Nanobody substitutions against uracil-DNA glycosylase

The target is uracil-DNA glycosylase from Actinomycetes.

Target sequence: MGSETESLLKAWPVLREEVEQPYFAELMRFVREERATHGVYPPPNQMFAAFELTPYDKVKVVILGQDPYHQPGQAMGLSFSVPRGVKAPPSLSNIGKAMVADGVGQEPLPHGDLTQWAEQGVLLLNTALSVRQDQANSHAKEWKQFTDAAISRLDERDRPVVFVLWGQSAQKTLPLIHKQRDRVVDAPHPAARGPHQSDFRSRKTFSRVNALLEQHGEVPIDWALV

Starting nanobody, numbered sequentially: QVQLQESGGGLVQAGGSLRLSCAASERLDVRWVVGWFRQAPGREREFLAQIYPRLGITYYAESVKDRTTISRDNAKNTVYLEMNNLNADDTGIYFCAARGVGSSRKIGEYQYWGQGTQVTVSS

In silico complex, binder last:
Amino acid sequence: MGSETESLLKAWPVLREEVEQPYFAELMRFVREERATHGVYPPPNQMFAAFELTPYDKVKVVILGQDPYHQPGQAMGLSFSVPRGVKAPPSLSNIGKAMVADGVGQEPLPHGDLTQWAEQGVLLLNTALSVRQDQANSHAKEWKQFTDAAISRLDERDRPVVFVLWGQSAQKTLPLIHKQRDRVVDAPHPAARGPHQSDFRSRKTFSRVNALLEQHGEVPIDWALV
Amino acid sequence: QVQLQESGGGLVQAGGSLRLSCAASERLDVRWVVGWFRQAPGREREFLAQIYPRLGITYYAESVKDRTTISRDNAKNTVYLEMNNLNADDTGIYFCAARGVGSSRKIGEYQYWGQGTQVTVSS
């Protein structure tokens, strides 16, 4: 068992049976082969960063993304996040503007590193945890079973979880959400254009999440980036 | 339970640099976040920087970010703090501390502390 899988299971022991299935060994082999012949992001030590930073029992909110940024230096294993010093891609820039409109952000966005959200119980989960350079969605099929299992394990919890589903791709996970269905916050995708961009920015996603958290006695998320 | 030991303190000339080490009794790159703090006499401990040794993610206090670097050598179970352009206000006891990966960034989550190493900046 590789060190990535050990770190994953320490934070998410509920996934042990999932990582023991044959398909998971095939998935790890697939990713390893892809890294041997292509640029693949994020780096191996960050592939499960969302799980490591936000352990299963600490998750309060899920923000679901599709797959990692596929350019060098951008992806860090957290949906929408980029390292400090890296220019915010369009989706993250629009998230920043939505935060300002929601009264929880500042202009300009000080940086794009969302680690402090993860530290507060926000699982920044992509449905695919790796991607081939310059080829969006290139690993989507291979990751689906694993990330669906993670989402289902969160749905089964007695302790509430708020699911943030931005865009039609993320909203395809709705059939997995039953017990937590009253705690879904949806909006257009942050990279949407035209009227959907304005709609995304005005949805008050961050305040709506905090309202749901407070209804269940949870400490709200401090969304401000510092 | 992790044990931490700072080293590298001492007397430094103003305008100089400090280079501190934090050695750990076990692997830091499995489950730990390591932070550096300092305490001037009569003051509260001040956060300086943190690193996730496994993930390579760093965060710096705004007041020192332009002259401070935190780094690690996972093979040696050691985290380093470098700070340049020192002045008298940098005098104090410097501590490394550890919290579990998955905990929050609050100082109360740092459960394991080194004994501290004195840094004195002379003019």

Nothing here is measured: all structures and effects on binding are computed predictions.

Round 1. If L55H/Y59P were the only difference from the starting parent, would binding stay the same? Result: No, predicted binding falls sharply. In the binder's CDR2, L55 rests against target A49 and L53, and Y59 against target R84 and V226. The variant has no reliable placement. Histidine is more polar than leucine and proline restricts the backbone, so either could be responsible.

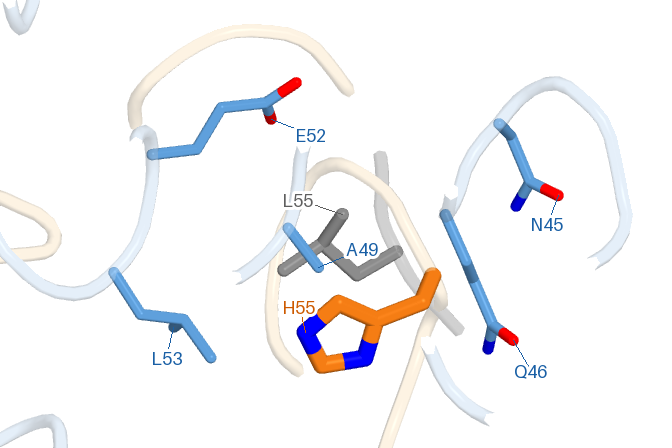
L55H overlaid on the parent's pose, with the old side chain gray, the new one orange and target residues, including A49 and L53, blue. In every panel, a dashed line is a polar contact in that particular model; the description keeps to bonds found in a majority of the models.

Round 2. Would binding suffer with V30T/Y59T/G102R? Result: Yes, it is predicted to suffer badly. Binder V30 and G102 only graze the target, while Y59 lies against it. No convincing complex emerges. Losing the aromatic ring may matter, as may adding a positive charge near target K58.

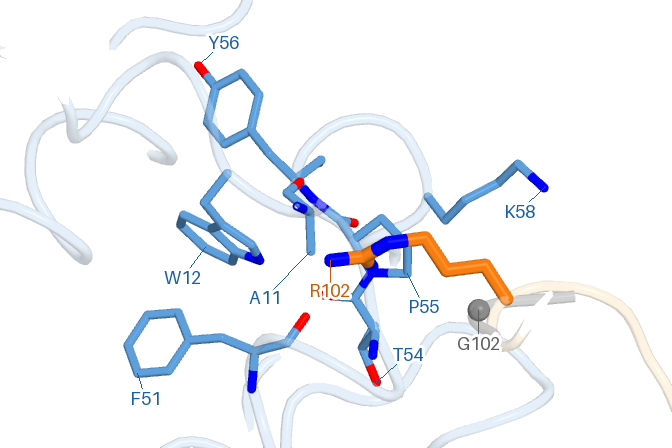
G102R overlaid on the parent's pose, near target A11, P55 and K58.

Round 3. Would Y52I/L55R/Y59A be a gain or a loss? Result: A large predicted loss. Binder Y52 contacts target L53 and T115 and hydrogen-bonds to target E119, which isoleucine's side chain cannot do. L55R brings charge to a nonpolar patch, and Y59A removes a ring. With the variant's position uncertain, these remain possible causes.

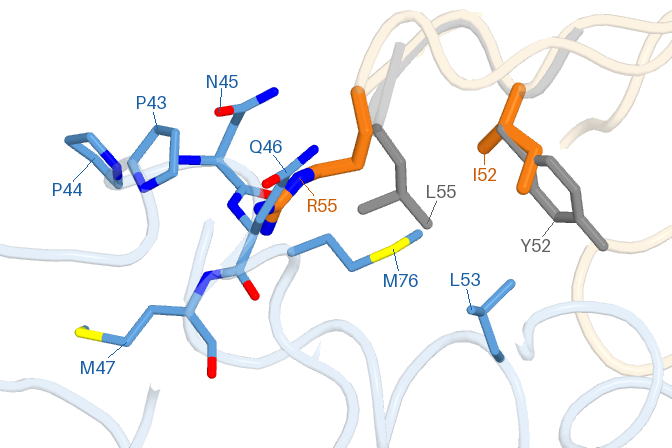
L55R and Y52I overlaid on the parent's pose, near target Q46, L53 and M76.

Round 4. Should I prioritize L28P/R31N when choosing binders to make? Result: Yes, predicted binding rises, and this becomes the parent. In CDR1, R31 sits against the similarly charged target K10. Neutral N31 only brushes that area, plausibly relieving repulsion. Binder position 28 makes no lasting contact either way, though proline could shape the loop. Binder R54 also gains a hydrogen bond to the backbone of target N45.

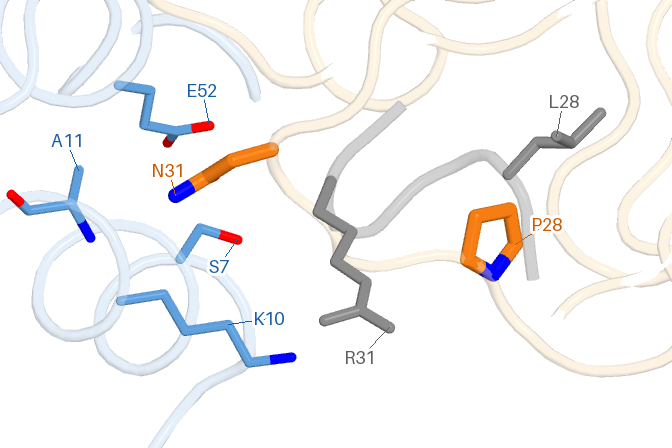
R31N and L28P, with target S7, K10, A11 and E52.

Round 5. Would Y52W/R54T/I57L leave binding unchanged? Result: No, modelled binding drops steeply, and no dependable pose is found. Binder R54 forms a salt bridge with target E52 and a hydrogen bond with target S7, a combination short, neutral threonine cannot reproduce. The other substitutions remove Y52's hydroxyl and reshape the side chain facing target M76 and T115, so all could contribute.

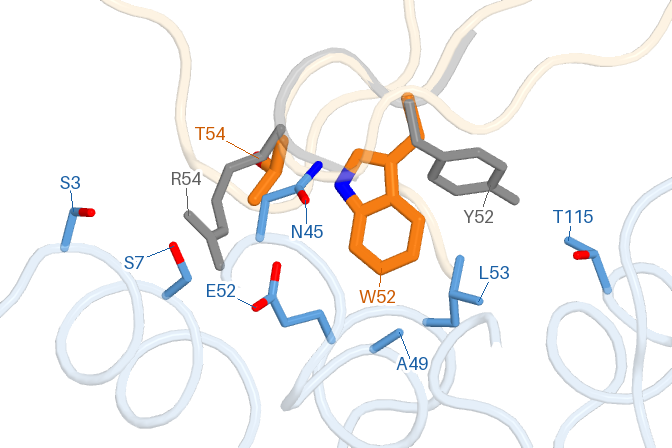
R54T and Y52W overlaid on the parent's pose, near target S7, E52 and L53.

Round 6. If Y52K/R105K were made, would binding suffer? Result: Yes, severely, according to the prediction. Both binder residues engage target E119, Y52 through a hydrogen bond and R105, in CDR3, through a salt bridge. The variant cannot be placed with confidence. Lysine complements glutamate's charge but may be a poor replacement for a ring against target L53.

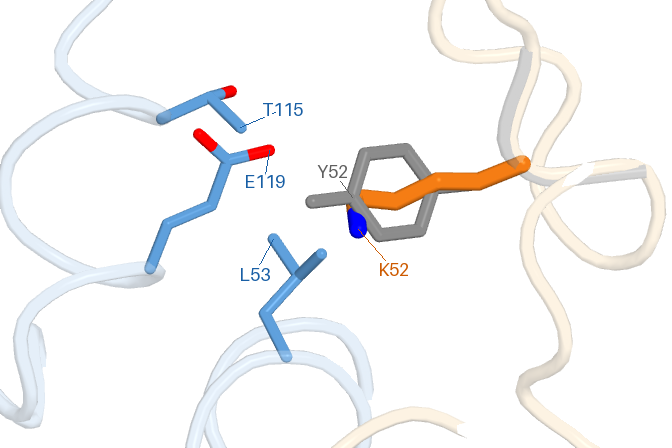
Y52K overlaid on the parent's pose, near target L53, T115 and E119.

Round 7. Is I57Y/G102W/R105K a gain or a loss? Result: A predicted gain, and the new parent. Binder Y57 keeps contact with target M76 and T115, reaches target Q46 and hydrogen-bonds to the backbone of target M76. Binder W102 covers target A11, E52 and P55 and bonds to the backbone of target L53. The larger rings plausibly outweigh the loss of bonds from binder positions 50 and 105 to target E119. Since R105K is tolerated here, Y52K looks the likelier cause in round 6.

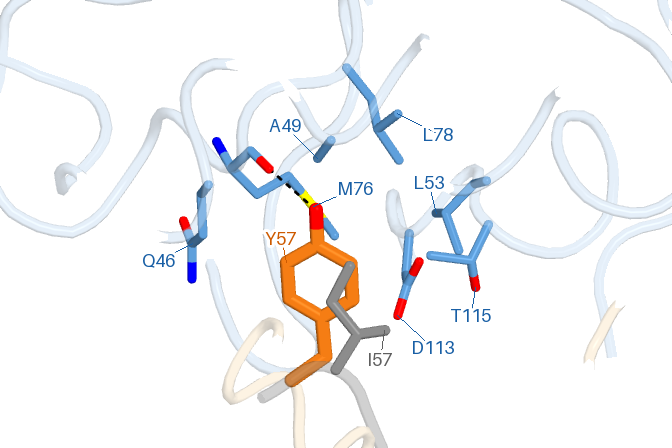
I57Y, with target Q46, M76 and T115.

Round 8. Should I prioritize R54P/Y59N? Result: No, expected binding falls a long way, with no settled pose. Proline removes binder R54's links to target S7 and E52 and may distort CDR2, while asparagine offers target R84 less surface than tyrosine does.

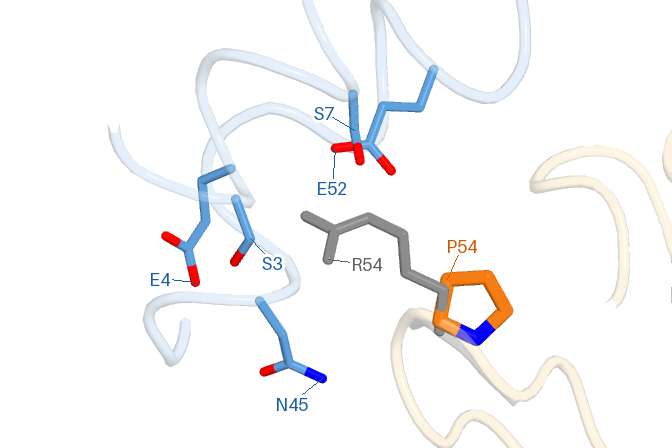
R54P overlaid on the parent's pose, near target S7, N45 and E52.

Round 9. If only Y52D/R54P/Y59S differed from the parent, would binding stay the same? Result: No, it is predicted to decrease greatly. Binder positions 54 and 59 again lose their large side chains, and Y52D puts an acid where tyrosine bonds to target E119. Repulsion is plausible, but there is no trustworthy complex to show it.

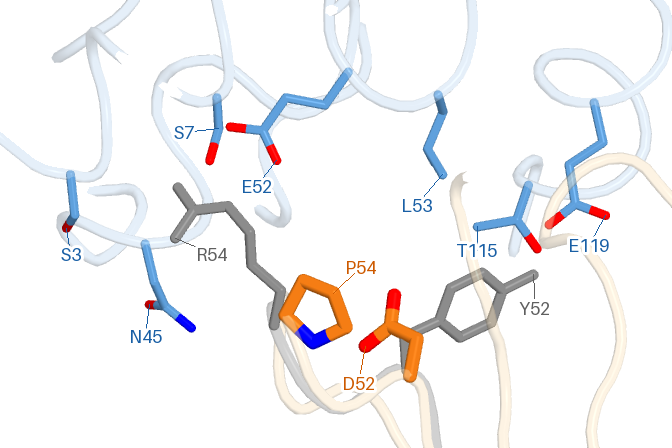
R54P and Y52D overlaid on the parent's pose, near target E52, L53 and E119.

Round 10. Would Y59E/V101I harm binding? Result: Yes, computed binding weakens. Binder E59 stays against target R84 and adds a salt bridge, while I101 in CDR3 keeps valine's contact with target L53 but loses target E119. The new charge pair may not repay that loss and the missing ring.

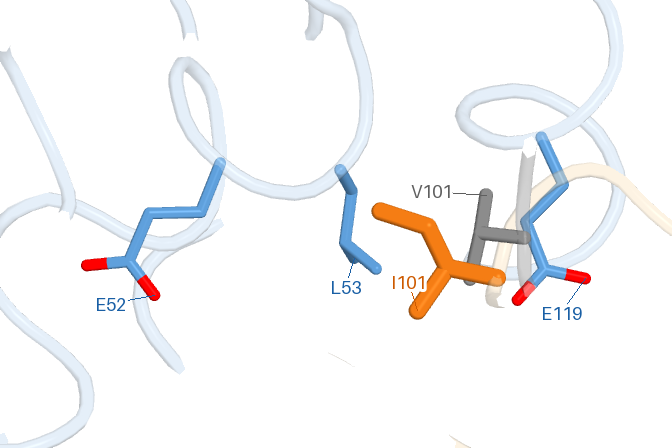
V101I, with target E52, L53 and E119.

Round 11. Would L55Y/Y57R/I107F be a gain or a loss? Result: A large predicted loss. Binder Y55 and R57 gain hydrogen bonds to target E52 and Q46, respectively, and F107 spreads onto target Q116 and E119. However, binder position 57 loses its bond to the backbone of target M76, and binder R54 lets go of target S7. These mixed changes do not explain so large a drop.

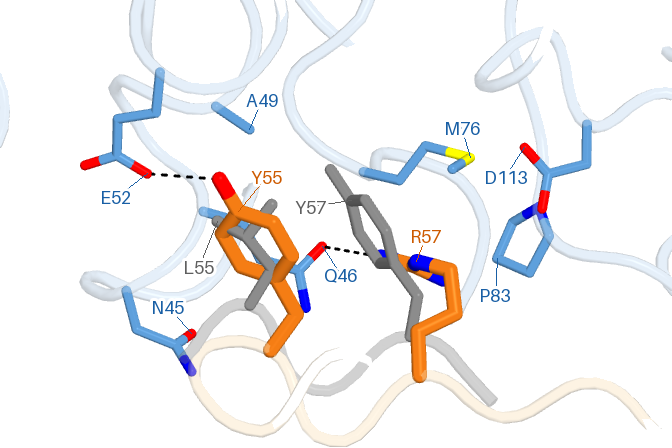
L55Y and Y57R, with target Q46, A49, E52 and M76.

Round 12. Does Y52N/R99G/V101A deserve priority? Result: No, predicted binding falls. Target E119 loses its hydrogen bond from binder Y52 and its salt bridge from binder R99, though A101 still touches it. Binder W102 finds new contacts with target D113, T115 and E119, apparently without making up the difference.

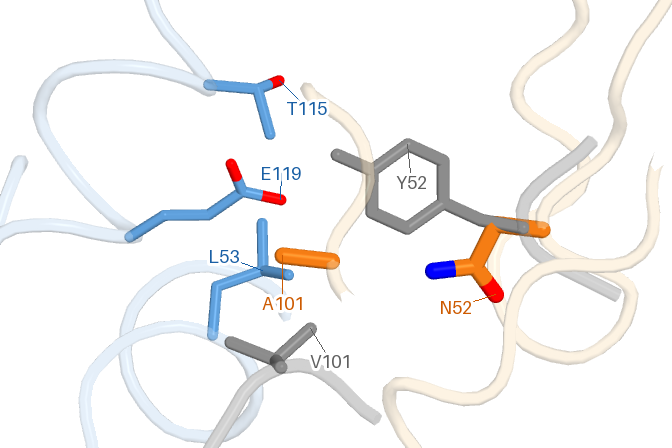
Y52N and V101A, with target L53, T115 and E119.

Round 13. Would binding remain the same with R54K/G100D/I107P? Result: No, it is predicted to increase, and this becomes the parent. Binder K54 gives up target S7 but forms salt bridges with both target E4 and E52. Neither D100 nor P107 holds a contact, while binder D29 gains a salt bridge with target K10. Better charge pairing may explain the gain, although no substitution is tested alone.

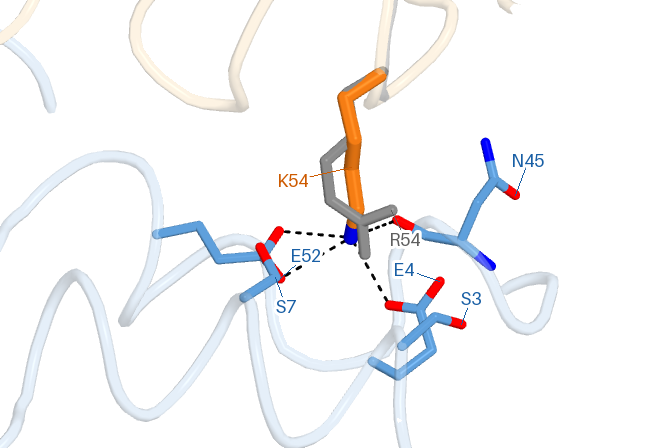
R54K, with target E4, S7, N45 and E52.

Round 14. Would binding suffer with D29I/V30I/W102F? Result: Yes, modelled binding declines. Neither CDR1 isoleucine engages the target, so the salt bridge to target K10 and a contact with target E52 disappear. Binder F102 lies against target P55, K58 and E119 without tryptophan's hydrogen bond to the backbone of target E52. Lost polar bonds are a likely cause, despite a new one from binder N31 to target K10.

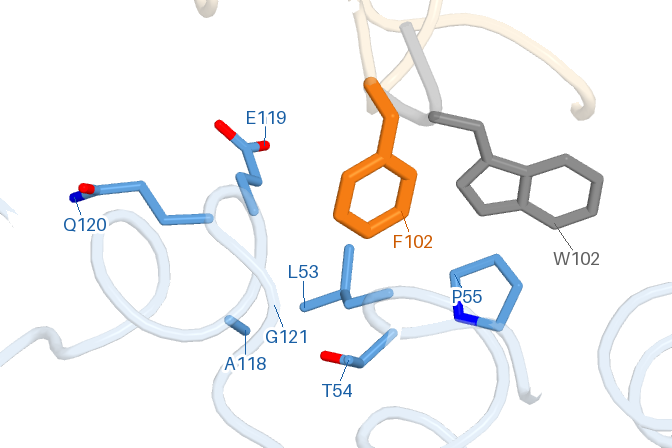
W102F, with target L53, P55 and E119.

Round 15. Is Y57V/V101H/S104P a gain or a loss? Result: A large predicted loss, leaving the binding position unclear. Valine cannot reproduce binder Y57's hydrogen bond to target M76. Histidine may crowd target E119, and proline may bend CDR3 where serine only skims target K58.

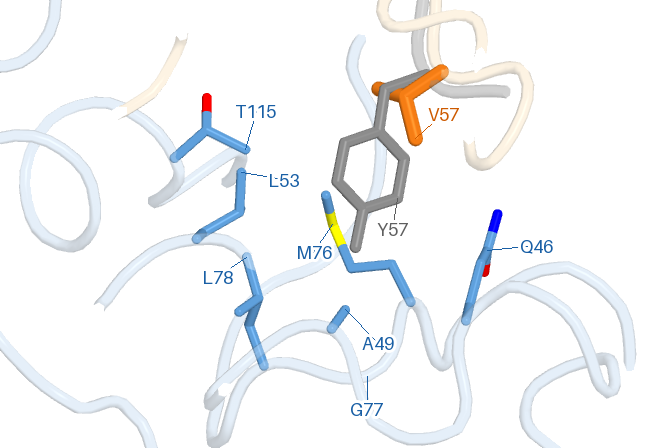
Y57V overlaid on the parent's pose, near target Q46, M76 and T115.

The best design comes from round 13 and is predicted to bind far better than the start, with a confidently modelled interface. It carries L28P/R31N/R54K/I57Y/G100D/G102W/R105K/I107P.

Final sequence: QVQLQESGGGLVQAGGSLRLSCAASERPDVNWVVGWFRQAPGREREFLAQIYPKLGYTYYAESVKDRTTISRDNAKNTVYLEMNNLNADDTGIYFCAARDVWSSKKPGEYQYWGQGTQVTVSS

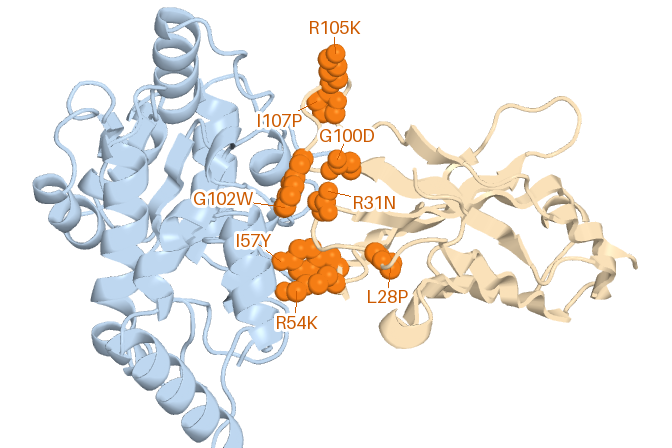
The final complex, with the target pale blue, the binder pale orange and side chains that differ from the start as orange spheres.

What does this target want from a binder? Because the substitutions come in groups, the preferences at single positions are inferred. In CDR2, the predictions favor tyrosine at 52 for target L53 and E119, a positive side chain at 54 for target E4 and E52, and leucine at 55 for target A49 and L53. They also favor tyrosines at 57 and 59, against target M76 and R84. In CDR3, they favor R99 and a compact V101 beside target E119, and tryptophan at 102 to cover target A11 and P55 while bonding to the nearby backbone. In CDR1, an acid at 29 and a neutral residue at 31 appear to suit target K10.

The predictions argue against positive charge beside target K10, proline at binder positions 54 or 59, and stripping target E119 of its partners. Every variant that replaces binder Y52, L55 or Y59 is predicted to bind worse, even when it adds new contacts.